Interviewer: The starting design is a 93-residue minibinder against bacterial pseudoazurin.

The target sequence is: MKKYLTKTLFLVVCAFSVVSHAAEHTVKMLNSGKNGSMVFEPAVLKVSVGDTVKFEATDGGHNSASIPGLIPAGAKAWQGNLNQDIAVKFDKEGVYVYQCTPHVVLAMVGVVVVGDATNLEEIKQSSAQLQKSFVMNQDRLGTYLATLK

The starting binder is: EEEENEEEEEEEDEQLAEQLLFAIPDLAKQIESMFKRGDEDPDDIEEMANILRKLIRLYQKRKPGDPEIMKAADKLKEWRKELKEMKEAKEAQ

A model of the two together, with the target as the first chain:
């Protein structure tokens, strides 16, 4: 039997170089869009931890402001000025519900999901009182949240 | 328990009235701005005007006779007349 199996174990250590760079996303603030009147577009935006979202004053009379109690625990709140762009960096994972302050009664709200929707059930429960305050489009926020897992 | 529910409803009504009083003049300014730009679809302006009418009705139901929103109500009448004219002109093309 002629076989000498000298097995040189060739250990190839592949260095996994994960080059992660933050992305910038744009959300338009609109009088009218795909989801009706007084909308953010896209209305539901999925981003990665560390990404930035620019809320763009596309139409006049709008701002972007986080809604107290409807962002992840320990996340940073934001409040933009009317008619001005605001860029927000998202360092905390979870679901964020935000508003146009003067138009919240019209359900001018949006959703940012950073990574996994870890607090989704809390947001669904906690947003019920806000949804009762809407004078139109009362199902809008519930519809947005139902698109998440 | 009934007394707590009545206080909660009164507070919610007052909060809504404050939000409407904030939103009505702002929406009226937006409609005026849409007319001034002159490149807006009349149907889009009419949609905003219909929203303003709804907000005014909701406010008046809670605060009848309040003069604060009467300026917006008068403007709404003028804008609805102008929208009718714009839509007729568009159809004549």
């Amino acid at each position: 039997m002629k076989k000498y199996l000298t097995k040189t174990l060739f250990l190839v250590v592949c260095a996994f170089s994960v080059v992660s760079h933050a992305a910038e996303h744009t959300v338009k603030m609109l009088n009218s869009g795909k989801n009706g009147s007084m909308v953010f577009e896209p209305a539901v935006l999925k981003v990665s931890v560390g990404d930035t979202v620019k809320f763009e004053a596309t139409d006049g009379g709008h701002n972007s402001a986080s809604i107290p109690g409807l962002i992840p625990a320990g996340a940073k709140a934001w409040q933009g000025n009317l008619n001005q762009d605001i860029a927000v960096k998202f360092d905390k994972e979870g679901v964020y519900v935000y508003q146009c302050t003067p138009h919240v009664v019209l359900a001018m709200v949006g959703v940012v999901v950073v990574g996994d929707a870890t607090n989704l059930e809390e947001i669904k429960q906690s947003s019920a009182q806000l949804q009762k305050s809407f004078v139109m489009n009362q199902d809008r926020l519930g519809t947005y949240l139902a698109t998440l897992k | 328990e009934e007394e707590e529910n009545e206080e909660e409803e009164e507070e919610e009504d007052e909060q809504l009235a404050e939000q409407l009083l904030f939103a009505i003049p702002d929406l009226a300014k937006q409609i005026e701005s849409m007319f001034k730009r002159g490149d807006e679809d009349p149907d889009d302006i009419e949609e905003m005007a219909n929203i303003l009418r709804k907000l005014i009705r909701l406010y008046q139901k809670r605060k009848p006779g309040d003069p604060e929103i009467m300026k917006a109500a008068d403007k709404l009448k003028e804008w609805r007349k102008e929208l009718k004219e714009m839509k007729e002109a568009k159809e004549a093309q």

How does it sit?

Designer: Its first two helices lie across a site made mostly of loops. On helix 1, Leu16, Gln19, Phe22 and Asp26 meet the target's Val135, Val105, Thr101 and Pro102, while Gln30 hydrogen-bonds into the region around target His62 and His103. On helix 2, Glu47 hydrogen-bonds to target Ser37, and Met48, Ile51, Lys54, Leu55 and Leu58 cover the target's Asn31, Met38, Leu106, Val135 and Met136. All the structures and binding outcomes here come from computation, and none is measured.

Interviewer: The first variant changes the binder's Met48 to Gln and Leu58 to Ala. Met48 rests against target Asn31 and Met38, and Leu58 against Val135. What happens?

Designer: It is a far poorer predicted binder, with no reliable placement on the target. One mutation adds polarity and the other removes bulk, so lost hydrophobic contact is a plausible cause, though neither can be blamed individually.

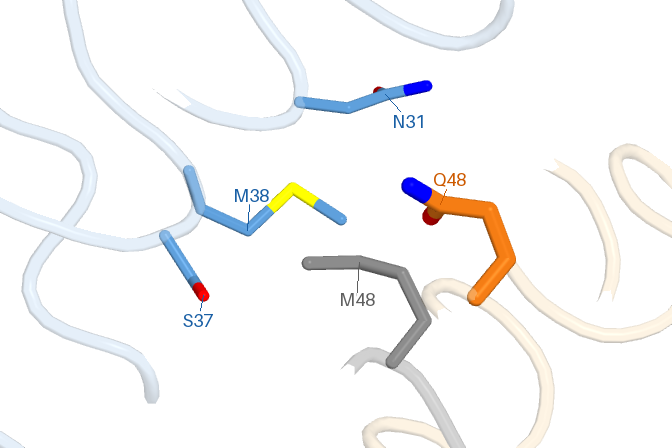
Met48 to Gln beside target Asn31, Ser37 and Met38, with the old side chain gray, the new one orange and target residues blue. Only one of the repeated predictions is pictured each time, with dashes for its possible hydrogen bonds; the text follows the consensus of the predictions, so the two can differ.

Interviewer: What about Phe22 to Met with Asp26 to Tyr? Both touch target Pro102, and Phe22 also reaches Thr101.

Designer: The pair is predicted to be tolerated, with no gain. Met22 makes no lasting contact, while Tyr26 hydrogen-bonds to the target's Gly61 backbone and lies against Leu82, Pro102 and His103. A gain may be offsetting a loss. The starting design remains the working design.

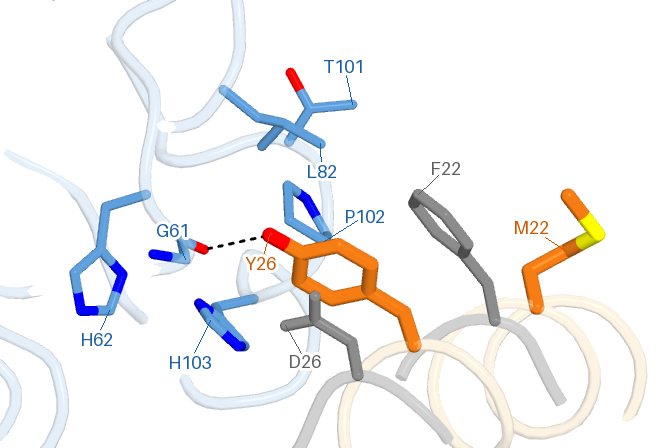
Asp26 to Tyr and Phe22 to Met, with target Gly61, Leu82, Thr101, Pro102 and His103.

Interviewer: The binder's Leu55 sits against target Leu106. How does Leu55 to Ala fare?

Designer: That variant is expected to be a weaker binder, and its position on the target becomes uncertain. Alanine is probably too short to replace the leucine-to-leucine contact.

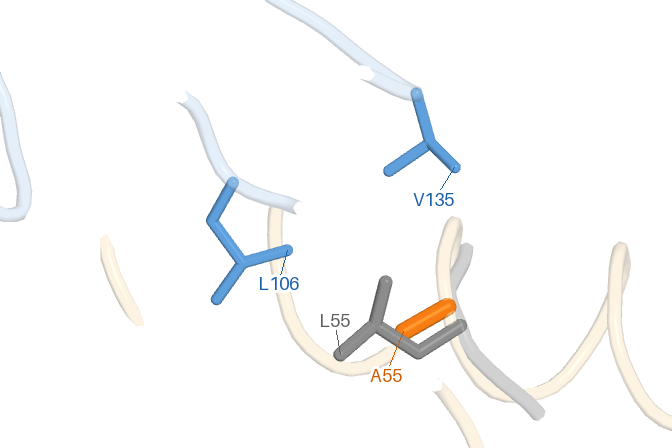
Leu55 to Ala near target Leu106 and Val135.

Interviewer: Take Asp26 to Gly with Gln30 to Tyr. Asp26 touches target Pro102, and Gln30 hydrogen-bonds to the target's Asn31, His62, His103 and Gly60 backbone.

Designer: This is predicted to be very damaging, and no dependable arrangement of the complex emerges. Glycine tends to loosen a helix, and a rigid tyrosine ring may not fit where glutamine does. Either or both could be responsible.

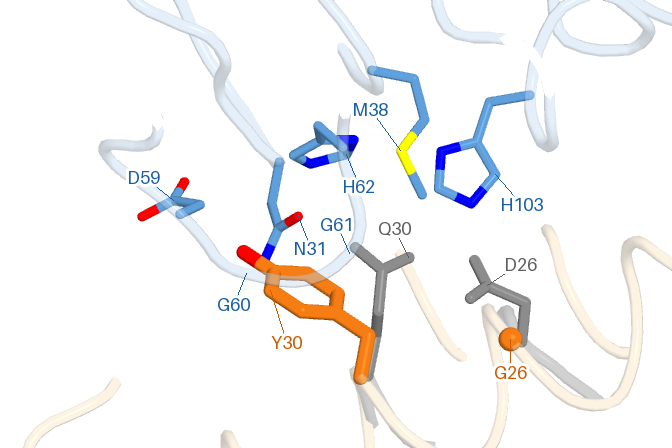
Gln30 to Tyr and Asp26 to Gly, laid onto the earlier design's pose near target Asn31, Gly60, His62 and His103.

Interviewer: And Gln30 to Arg with Leu58 to Ala, which alters those same hydrogen bonds and the contact with target Val135?

Designer: It is predicted to bind more weakly, again without a trustworthy pose. Arginine is longer than glutamine, positively charged, and cannot accept hydrogen bonds through its side chain. But Leu58 to Ala appears in an earlier weakened variant too, so arginine's share is unclear.

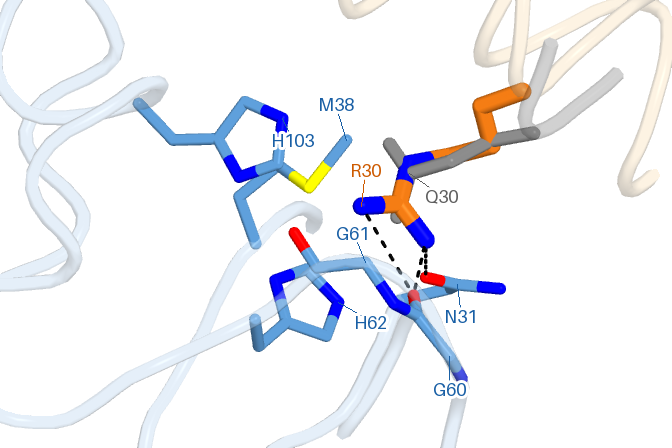
Gln30 to Arg among target Asn31, Met38, Gly60, His62 and His103.

Interviewer: The binder's Ala23 only grazes target Pro102 and Val105. What does Ala23 to Thr do?

Designer: It gives a better predicted binder and becomes the working design. Thr23 hydrogen-bonds to the backbone of target Pro102. Threonine adds a hydroxyl with little bulk, which seems to suit a spot so close to the target's loop.

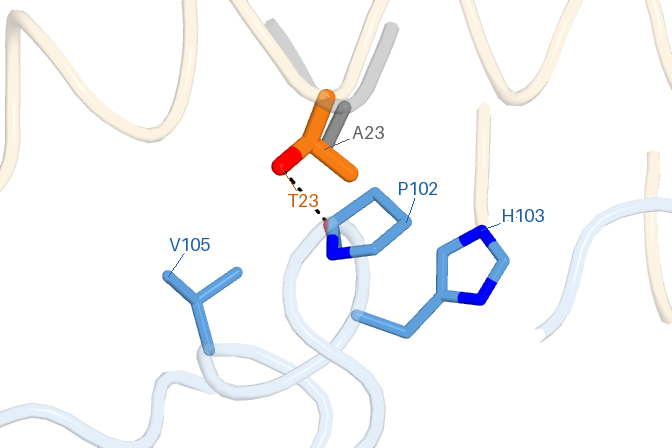
Ala23 to Thr beside target Pro102, His103 and Val105.

Interviewer: With Thr23 in place, what about Leu55 to Lys, at the contact with target Leu106?

Designer: It is expected to be a much weaker binder, and it has no convincing docked position. Lysine probably brings a charge into a greasy patch. Together with the alanine result, this suggests the position needs both bulk and nonpolar character.

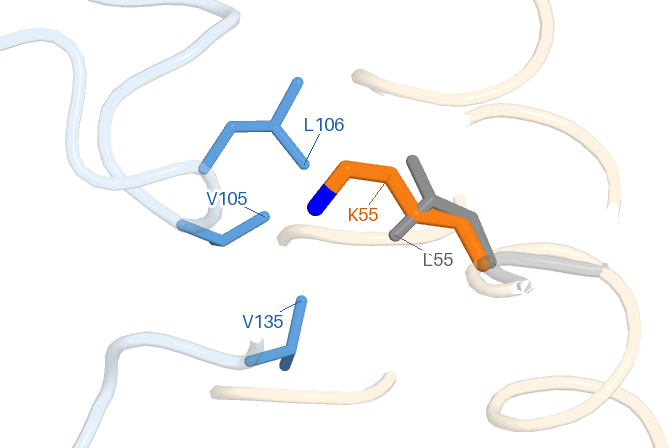
Leu55 to Lys, laid onto the earlier design's pose near target Val105, Leu106 and Val135.

Interviewer: The binder's Leu16 leans on target Val135. How about Leu16 to Ala?

Designer: The mutation is predicted to be damaging. Ala16 only brushes Val135. Although the binder's Lys54 gains contact with target Met136, Phe22 loses target Pro102, and Gln30 loses its hydrogen bonds to target Asn31 and Gly60. Leu16 may therefore help seat the whole helix.

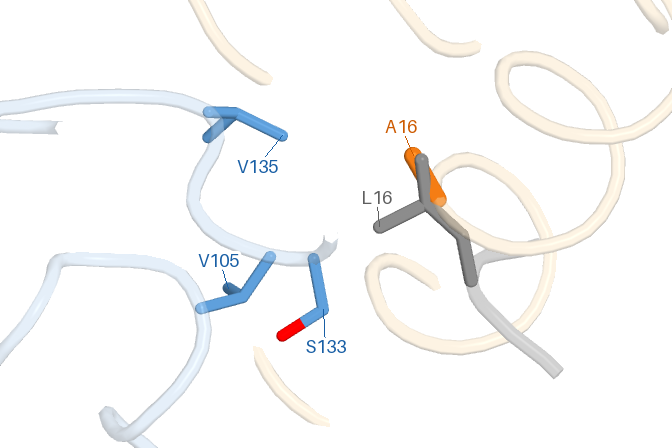
Leu16 to Ala near target Val105, Ser133 and Val135.

Interviewer: Lys54 hydrogen-bonds to the backbone of target Val135. What comes of Lys54 to Phe?

Designer: This variant is predicted to bind more tightly, and it is the new working design. Phe54 lies against the target's Val135 and Met136. The hydrogen bond goes, as does a salt bridge between binder Glu12 and target Lys132, but covering those nonpolar side chains with a ring appears to be worth more.

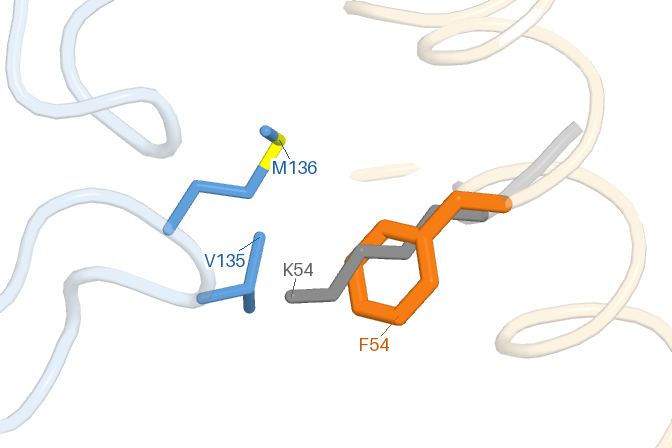
Lys54 to Phe beside target Val135 and Met136.

Interviewer: Now Phe22 to Arg, where the ring rests on target Thr101 and Pro102?

Designer: That is a poorer predicted binder. Arg22 finds no stable contact, and the binder's Asp26 loses a hydrogen bond it makes to target His103 in the working design. Losing the ring against proline may contribute, as may the disturbance at Asp26.

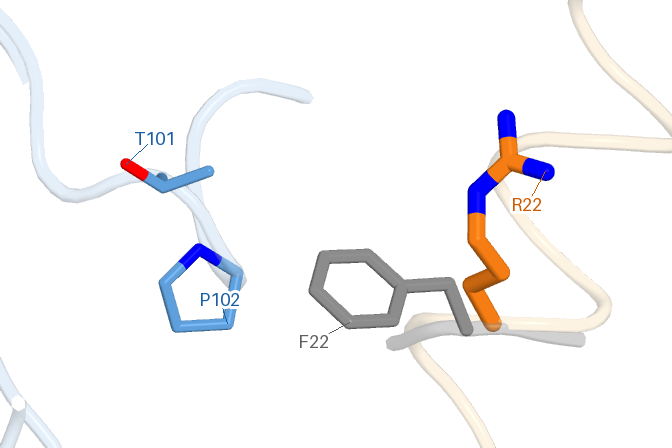
Phe22 to Arg near target Thr101 and Pro102.

Interviewer: Consider Gln30 to Met with Leu58 to Ile. Gln30 has its hydrogen bonds around target His62 and His103, and Leu58 touches target Val135.

Designer: Predicted binding is about unchanged, so the working design stays. Ile58 keeps the Val135 contact, and Met30 gives up the hydrogen bonds while nestling against target Met38 and Gly61. Those bonds seem dispensable here, perhaps because a flexible side chain of similar size offers nonpolar contact instead.

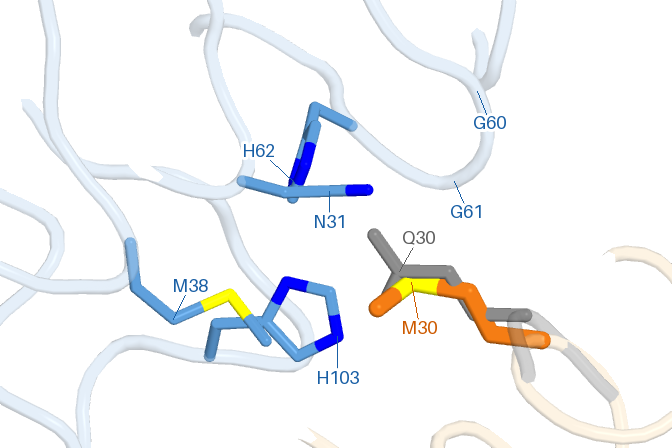
Gln30 to Met among target Asn31, Met38, Gly61, His62 and His103.

Interviewer: What of Gln19 to Leu with Lys29 to Trp? By now Gln19 just skims target Val105 and Ser133, and Lys29 has no consistent contact.

Designer: The pair is predicted to be advantageous, and both mutations join the working design. Leu19 settles against target Val105, and Trp29 against target Gly61. Leucine matches valine's chemistry, and glycine leaves backbone exposed for a flat ring to cover. Either could account for the gain.

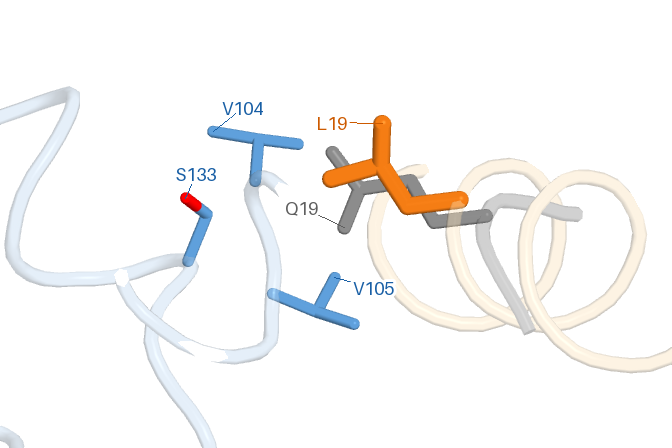
Gln19 to Leu near target Val104, Val105 and Ser133.

Interviewer: The binder's Glu3 makes no regular contact with the target. Does Glu3 to Gly matter?

Designer: It is predicted to be neutral and is not carried forward. Gly3 also stays clear of the target, which probably explains the lack of effect.

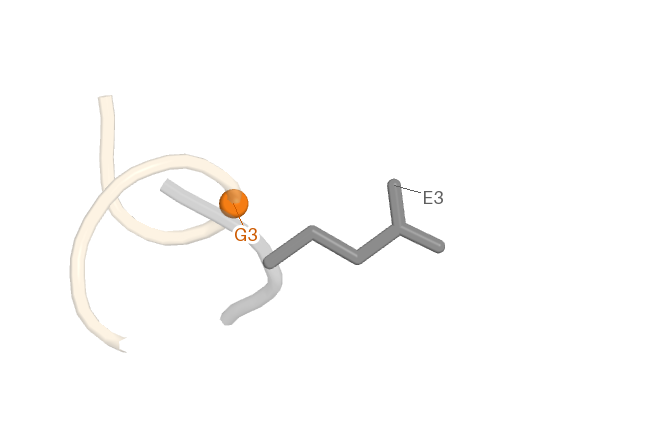
Glu3 to Gly, with the old binder laid onto the new pose and no target residue close enough to draw.

Interviewer: And Asp26 to Thr? The aspartate touches target Pro102 and hydrogen-bonds to His103.

Designer: This one is expected to be a stronger binder, and it takes over as the working design. Thr26 keeps the Pro102 contact without the hydrogen bond. Meanwhile the binder's Thr23 reaches target Leu106, and Trp29 reaches target Gly60. Removing a charge next to proline may let the helix sit more snugly.

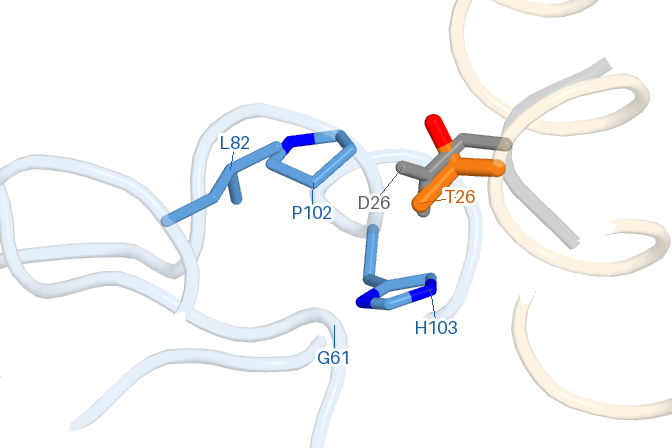
Asp26 to Thr beside target Gly61, Leu82, Pro102 and His103.

Interviewer: How about Met48 to Lys with Leu55 to Ile? Met48 touches target Asn31 and Met38, and Leu55 touches Leu106.

Designer: The variant is predicted to bind more weakly. Lys48 keeps Asn31 but loses Met38, while Ile55 still meets Leu106. The binder's Leu19 gains target Val104, and Thr23 loses Leu106. I suspect the charge near Met38, but isoleucine's different shape could also matter.

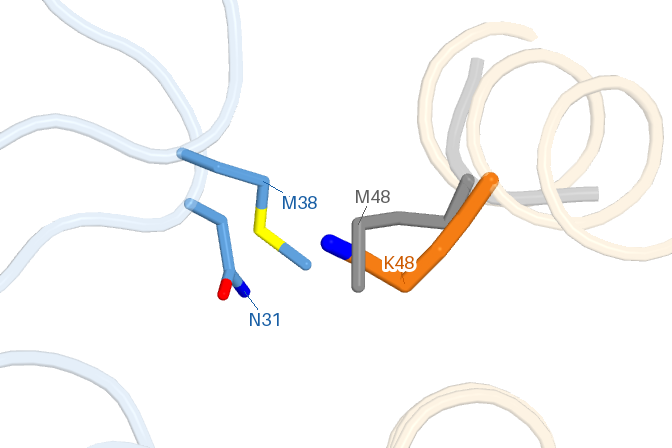
Met48 to Lys beside target Asn31 and Met38.

Interviewer: Suppose Phe22 to Arg is made in this working design, where the ring still lies on target Thr101 and Pro102.

Designer: This time it is predicted to be tolerated, though not an improvement, so Phe22 stays. Arg22 makes only glancing contact with Pro102, and the binder's Thr23 gains target His103. The strengthened interface may depend less on the ring, and there is no longer an Asp26 hydrogen bond to lose.

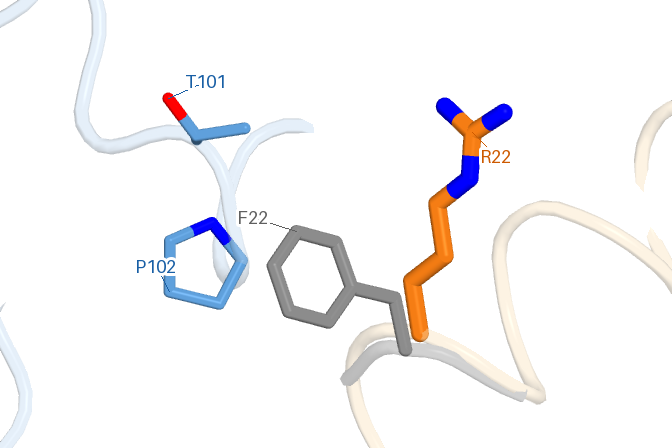
Phe22 to Arg alongside target Thr101 and Pro102.

Interviewer: What about Glu40 to Lys in a binder loop, with Lys71 to Glu in helix 3? Neither residue keeps contact with the target.

Designer: Predicted binding stays much the same, and the working design is unchanged. Neither replacement engages the target, so these charges probably lie too far away to matter.

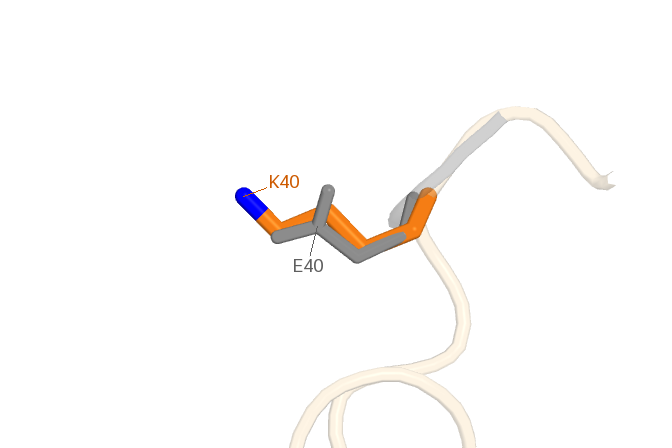
Glu40 to Lys, with no target residue near enough to draw.

Interviewer: Which design is best overall?

Designer: The one carrying Gln19 to Leu, Ala23 to Thr, Asp26 to Thr, Lys29 to Trp and Lys54 to Phe. It is a far better predicted binder than the start, with a confidently modelled interface.

Its sequence is: EEEENEEEEEEEDEQLAELLLFTIPTLAWQIESMFKRGDEDPDDIEEMANILRFLIRLYQKRKPGDPEIMKAADKLKEWRKELKEMKEAKEAQ

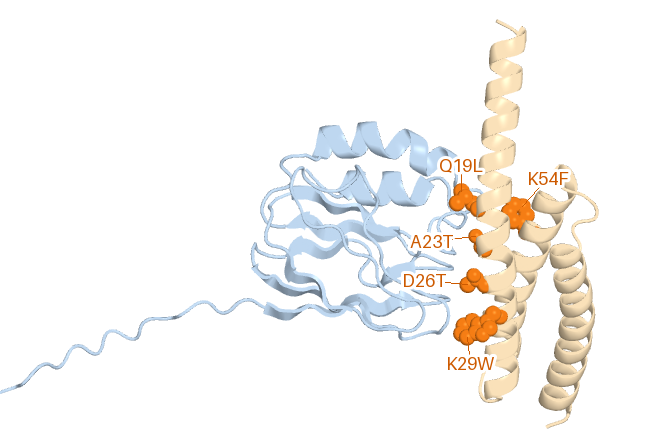
The final complex, with the target pale blue, the binder pale orange and the side chains that differ from the start as orange spheres.

Interviewer: So what does this target want from a binder?

Designer: The predictions favor nonpolar cover for the target's Val105, Leu106, Val135 and Met136. That means leucine at binder positions 16 and 55, phenylalanine at 54, and leucine or isoleucine at 58, with Ile51 present throughout. Leu19 and Trp29 are favored as a pair, and Met48 seems worth keeping against target Met38.

Beside target Pro102, they favor small, uncharged threonines at binder positions 23 and 26, the first hydrogen-bonding to the target's backbone. Phe22 suits that region but appears to matter less in the final design. Position 30 takes glutamine, or methionine in the combination tried, while Glu47 keeps its untested hydrogen bond to target Ser37.

They disfavor shrinking Leu16 or Leu55 and putting a charge at 55. Polar residues at 48, glycine at 26, tyrosine or arginine at 30 and alanine at 58 are also suspect, although each appears only alongside another mutation.